Mutating an antibody Fv against a VapC family toxin

Our target was a type II toxin-antitoxin system VapC family toxin from Candidatus Methanoperedenaceae: MTESKKPGSKIILDTCVLLEYFLNSKKADEVEKLLNKIVSGELEGHISSSTITEITTIFIRENAENKIPEVLDFLKNSFLIIDTTPEIAFLAGTIKAKYQTREKGLSHVDAVICASAILFDCTIVTYDSEFDRVSEVIIKRPQNIK

We started from this antibody Fv, with its heavy and light chains each numbered sequentially: VH: QVQLKQSDAELVKPGASVKISCKASGYTFKPQVIHWVKQKPEQGLDWIGYIYIKDGEAKYNEKFKDKVTLTADKSSSTASMHLNSLTSEDSAVYFCKRIYRQSDYWGQGTTLTVSS VL: DILMTQSHKFMSTSVGDRVSITCKASQDVYTRVAWYQQKPGRSPKVLIYSASYRATGVPDRFTGSGSGTDFTLTISNVQSEDLTDYFCQQLEDLPFTFGVGTKLELK

All the structures and binding outcomes here were predicted by computer rather than measured.

When the first mutation, heavy R101P in CDR-H3, was modeled, the predicted complex became more stable. Arginine had hydrogen-bonded to the backbone of target L43 and lain against E44, S78 and F79. Proline settled on target S78, F79 and L80, while some light-chain contacts fell away. A compact, rigid ring may have suited this largely nonpolar patch better than a long charged chain. This candidate became the parent, the design on which we built.

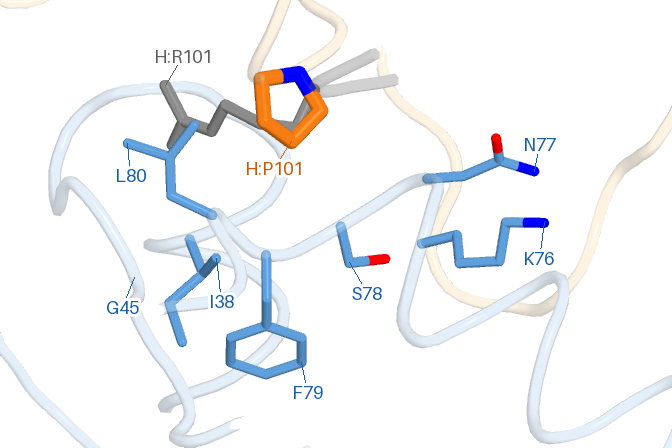
Heavy R101P, with the old side chain in gray, the new one in orange, and target residues including S78, F79 and L80 in blue. Only one of the repeated predictions is pictured each time, with dashes for its possible hydrogen bonds; the text counts only contacts that most of the models share.

Next, heavy H35M with light Y49E: predicted binding deteriorated sharply versus the parent. The CDR-H1 histidine had hydrogen-bonded to the backbone of target S40, and the framework tyrosine had rested on target L80. Methionine would hardly replace that bond, and glutamate is a poor partner for leucine. But this candidate could not be placed reliably on the target, so those explanations remained guesses.

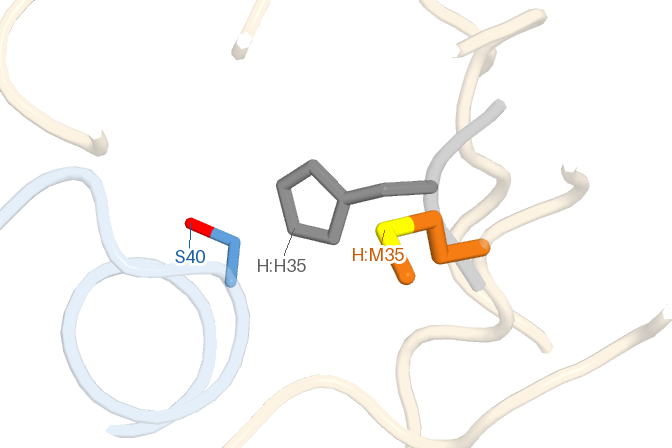
Heavy H35M beside target S40.

Here was the story with light S50A plus light E92P: the candidate was predicted to bind far worse. The CDR-L2 serine had hydrogen-bonded to target E44, and the CDR-L3 glutamate to target S9. Their nonpolar replacements only grazed the surface. Light R32 also lost its salt bridge to target E44 and its bond to the G41 backbone, suggesting that these polar contacts depended on one another.

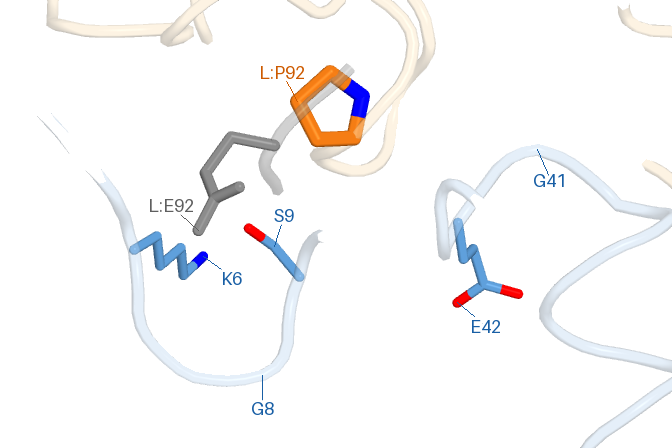
Light E92P near target S9, G41 and E42.

Modeling heavy F29L with light R32Q gave a less stable complex. In CDR-H1, leucine still met target E70 and F74 but no longer reached F22. In CDR-L1, glutamine gave up the arginine's salt bridge to target E44 and its hydrogen bonds to S9 and the G41 backbone. Either the missing ring or the missing charge could have been responsible, and we kept the parent.

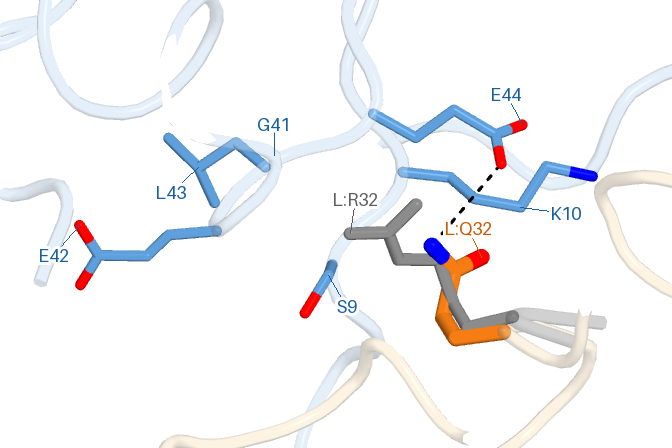
Light R32Q with target S9, G41 and E44.

Heavy Y52F with heavy K59S, both in CDR-H2: predicted binding held steady. Phenylalanine sat against target N36 as tyrosine had. Serine lost the lysine's salt bridge to target E42, but also removed a positive charge from beside target K37. Those effects may have offset each other. Neither mutation was carried forward.

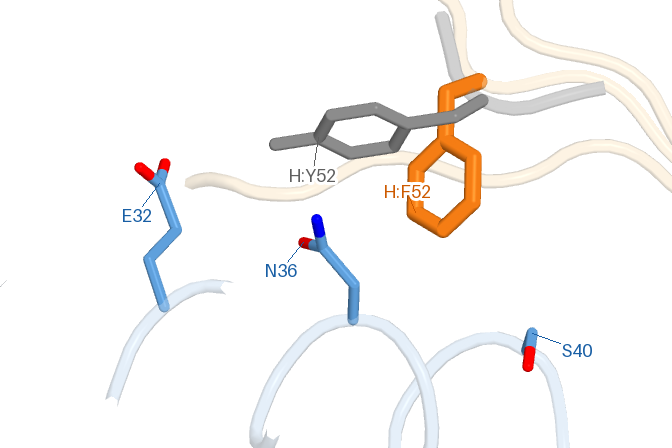
Heavy Y52F near target E32, N36 and S40.

As for heavy P31L with heavy Y100S, this candidate was expected to bind better. In CDR-H1, proline had touched target L35, N36, V39 and F74; leucine kept L35 and F74 and traded the others for Y21 and E32. In CDR-H3, a tyrosine leaning on target N77 became a serine hydrogen-bonded to its backbone, and heavy Y105 gained a bond to N77 too. A better nonpolar fit against the helices, the new bonds, or both may have helped. The pair entered the new parent together.

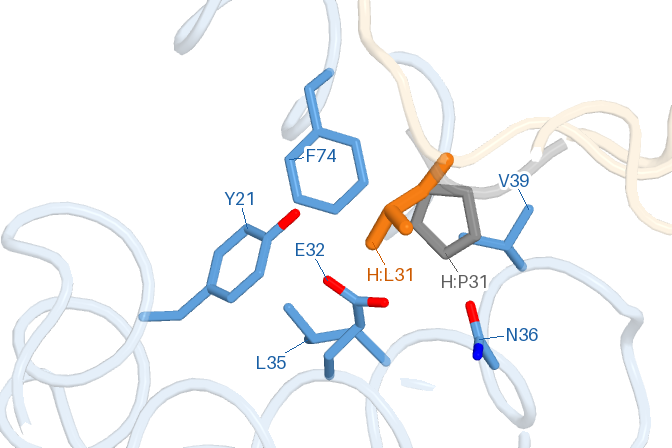
Heavy P31L among target Y21, E32, L35 and F74.

When heavy L31I was modeled, the stability of the complex was essentially unaffected. Isoleucine kept target Y21 and L35 and picked up V39 in place of E32 and F74. This helical surface seemed to accept either branching pattern in a side chain of this size. Leucine stayed.

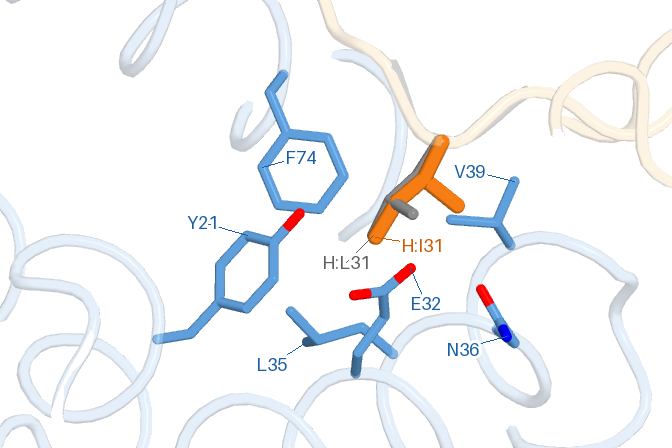
Heavy L31I with target Y21, L35, V39 and F74.

Then heavy Y52I: predicted binding improved over the parent. Tyrosine had by now both rested on target N36 and hydrogen-bonded to its backbone. Isoleucine kept only the packing, while heavy H35 gained packing against target S40 and heavy K54 against target E32. Perhaps the smaller side chain let its neighbors settle closer, which can be worth more than a hydrogen bond. This became our parent.

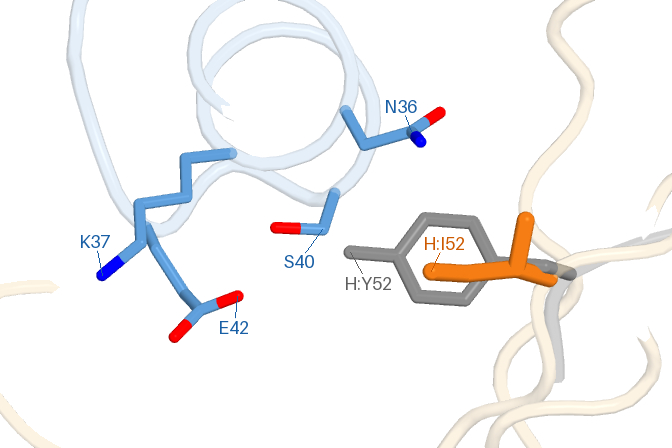
Heavy Y52I beside target N36 and S40.

Here was the result for heavy V33Y with light F96N: much weaker predicted binding. The CDR-H1 valine had sat on target V39 and S40, and tyrosine added packing and hydrogen bonds to N36. However, heavy H35, Y50 and I52 all lost packing, and the CDR-L3 asparagine let go of target G41 and E42, which phenylalanine had covered. Crowding by one ring or loss of the other probably outweighed the new bonds.

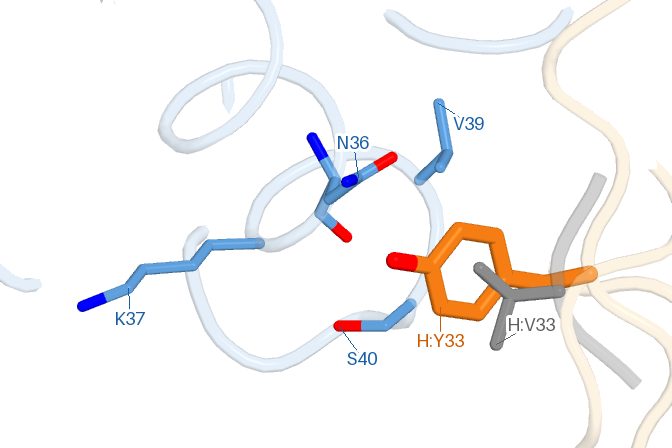
Heavy V33Y against target N36, V39 and S40.

With heavy F29Y and heavy Y50P, the modeled complex was destabilized. Tyrosine at 29 retained target Y21, E70 and F74 but dropped F22. Proline at 50, in CDR-H2, gave up the packing on target S40 and E42 and the hydrogen bond to E42. It might also have strained the local backbone, though we could not separate the two mutations.

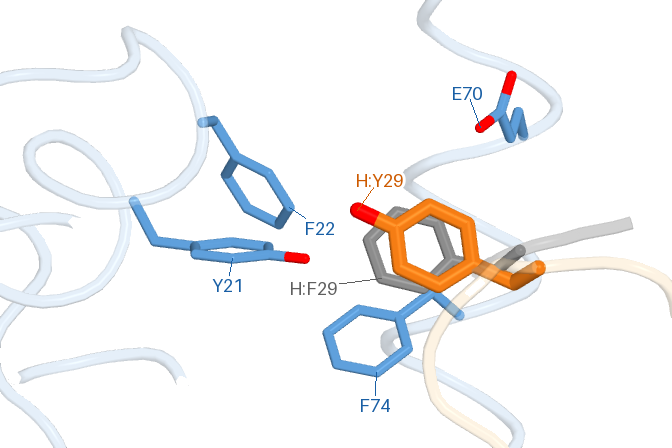
Heavy F29Y among target Y21, F22, E70 and F74.

Heavy Q102N with light Y53R: computed binding stayed level with the parent. Both amides at the CDR-H3 position merely brushed the target. In CDR-L2, tyrosine had skimmed target F120, whereas arginine formed a salt bridge with E44 and lay on L80. Yet light R32 lost its packing on target E44, as did light Y49 on target L80, so the contacts seemed simply to have changed hands. We kept neither mutation.

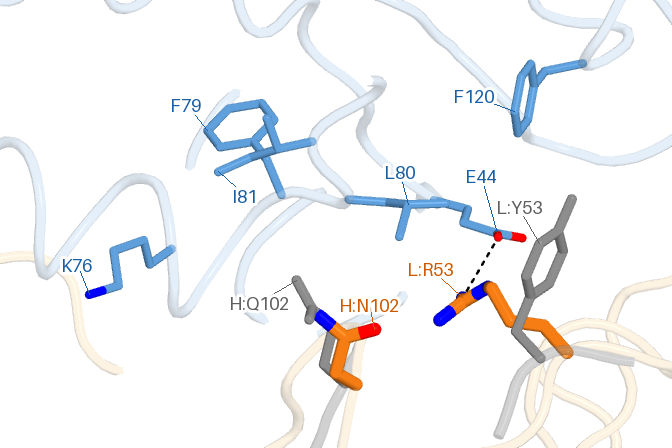
Heavy Q102N and light Y53R with target E44, L80 and F120.

So what about heavy S100Q? It was predicted to bind about as well as the parent. Serine's bond to the backbone of target N77 gave way to a side-chain bond and packing on the same residue, while heavy Y105 lost its own bond there. It looked like an even exchange, and serine remained.

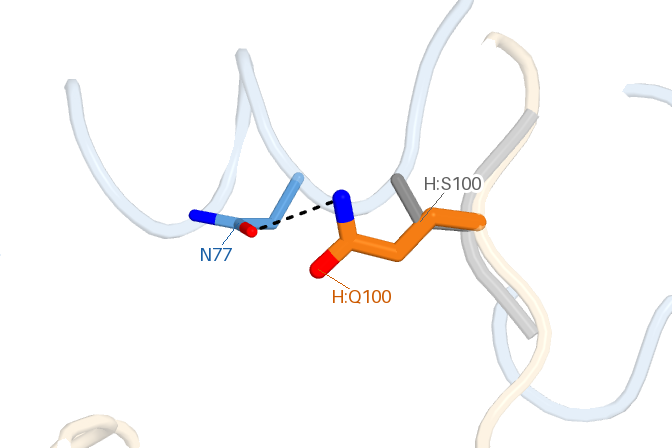
Heavy S100Q beside target N77.

When heavy L31F was modeled, the complex lost stability. Phenylalanine touched everything leucine had and added target N36 and V39, while neighboring heavy K30 came away from target Y21. The ring may have been too bulky for a site that accommodated leucine and isoleucine. Touching more of the target need not mean fitting it better.

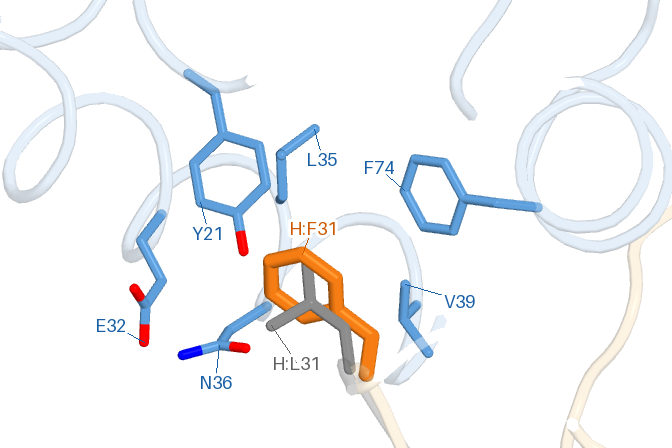
Heavy L31F among target Y21, L35, N36 and V39.

Heavy L31I again, now on the parent carrying heavy I52: predicted binding held steady. This time isoleucine kept target Y21, L35 and F74, exchanging E32 for N36 and V39. Unlike phenylalanine, it left heavy K30 on target Y21, consistent with a preference for medium-sized aliphatic side chains. The parent retained leucine.

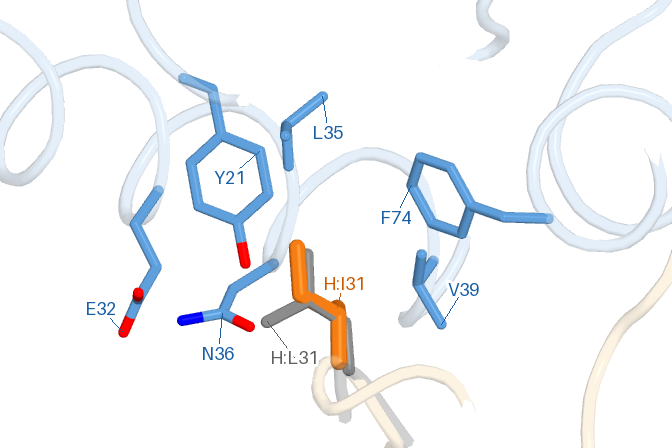
Heavy L31I near target Y21, L35, N36 and F74.

In the case of heavy Q32P with heavy R98S, the prediction was for weaker binding. The CDR-H1 glutamine had only grazed target V39, and the CDR-H3 arginine target N77; neither replacement held a contact. Elsewhere, heavy K30 left target Y21 and heavy I99 left target G41, although heavy T28 gained target E70. One or both original residues may have mattered by shaping the loops.

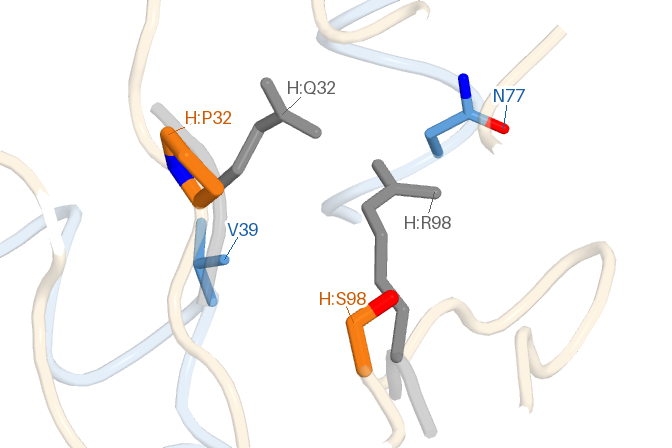
Heavy Q32P and heavy R98S with target V39 and N77.

Modeling heavy S103E left the complex about as stable as before. Neither serine nor glutamate at this CDR-H3 position made lasting contact with the target, so the added charge presumably had little to act on. The parent stood.

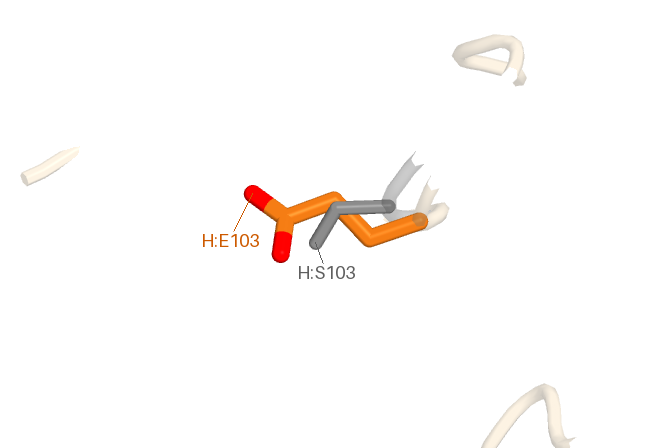
Heavy S103E, with no target residue near enough to be drawn.

Light Y53T: predicted binding was little changed from the parent. Tyrosine had made only glancing contact with target F120, and threonine made none that persisted. The ring apparently contributed little, and the mutation was not adopted.

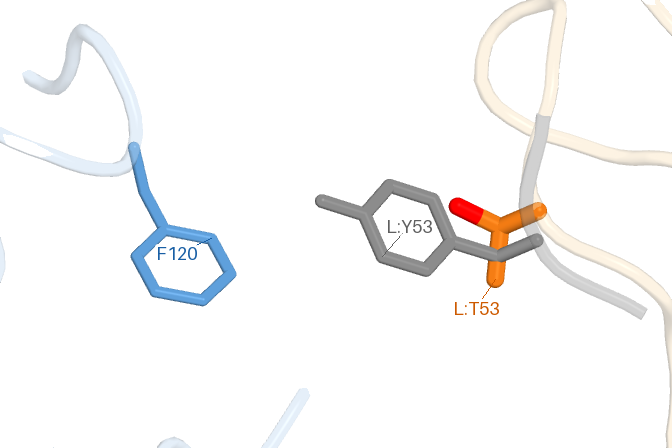
Light Y53T with target F120.

The best design was therefore the parent carrying heavy P31L, Y52I, Y100S and R101P, with the light chain unchanged. It was predicted to bind far better than the start, through a confidently modeled interface.

Its sequence was: VH: QVQLKQSDAELVKPGASVKISCKASGYTFKLQVIHWVKQKPEQGLDWIGYIIIKDGEAKYNEKFKDKVTLTADKSSSTASMHLNSLTSEDSAVYFCKRISPQSDYWGQGTTLTVSS VL: DILMTQSHKFMSTSVGDRVSITCKASQDVYTRVAWYQQKPGRSPKVLIYSASYRATGVPDRFTGSGSGTDFTLTISNVQSEDLTDYFCQQLEDLPFTFGVGTKLELK

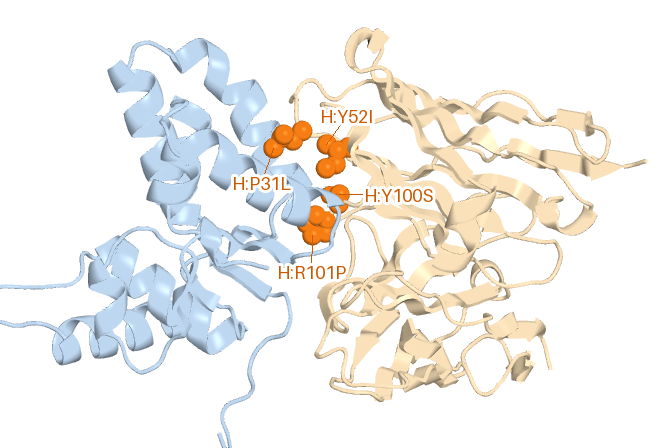
The whole final complex, with the target in pale blue, the binder in pale orange, and side chains that differ from the start as orange spheres.

So what did this target want from a binder? Against the helical surface of target Y21, F22, L35 and F74, the predictions favored phenylalanine at heavy 29 and leucine or isoleucine at heavy 31. Around target N36, V39 and S40, they favored compact nonpolar side chains, isoleucine at heavy 52 and valine at heavy 33, with heavy H35 bonding to the backbone. Along target N77 to L80, they favored proline at heavy 101, a hydrogen-bonding serine or glutamine at heavy 100, and the ring of light Y49.

Around target S9 and G41 to E44, the predictions favored preserving the polar network of light R32, S50 and E92, flanked by the rings of heavy Y50 and light F96. Heavy 103 and light 53 were tolerant.

The predictions argued against phenylalanine at heavy 31. With less certainty about each position, because the mutations came in pairs, they also argued against enlarging heavy 33, altering heavy 29, 32 or 98, and stripping away the polar anchors or the aromatic rings beside them.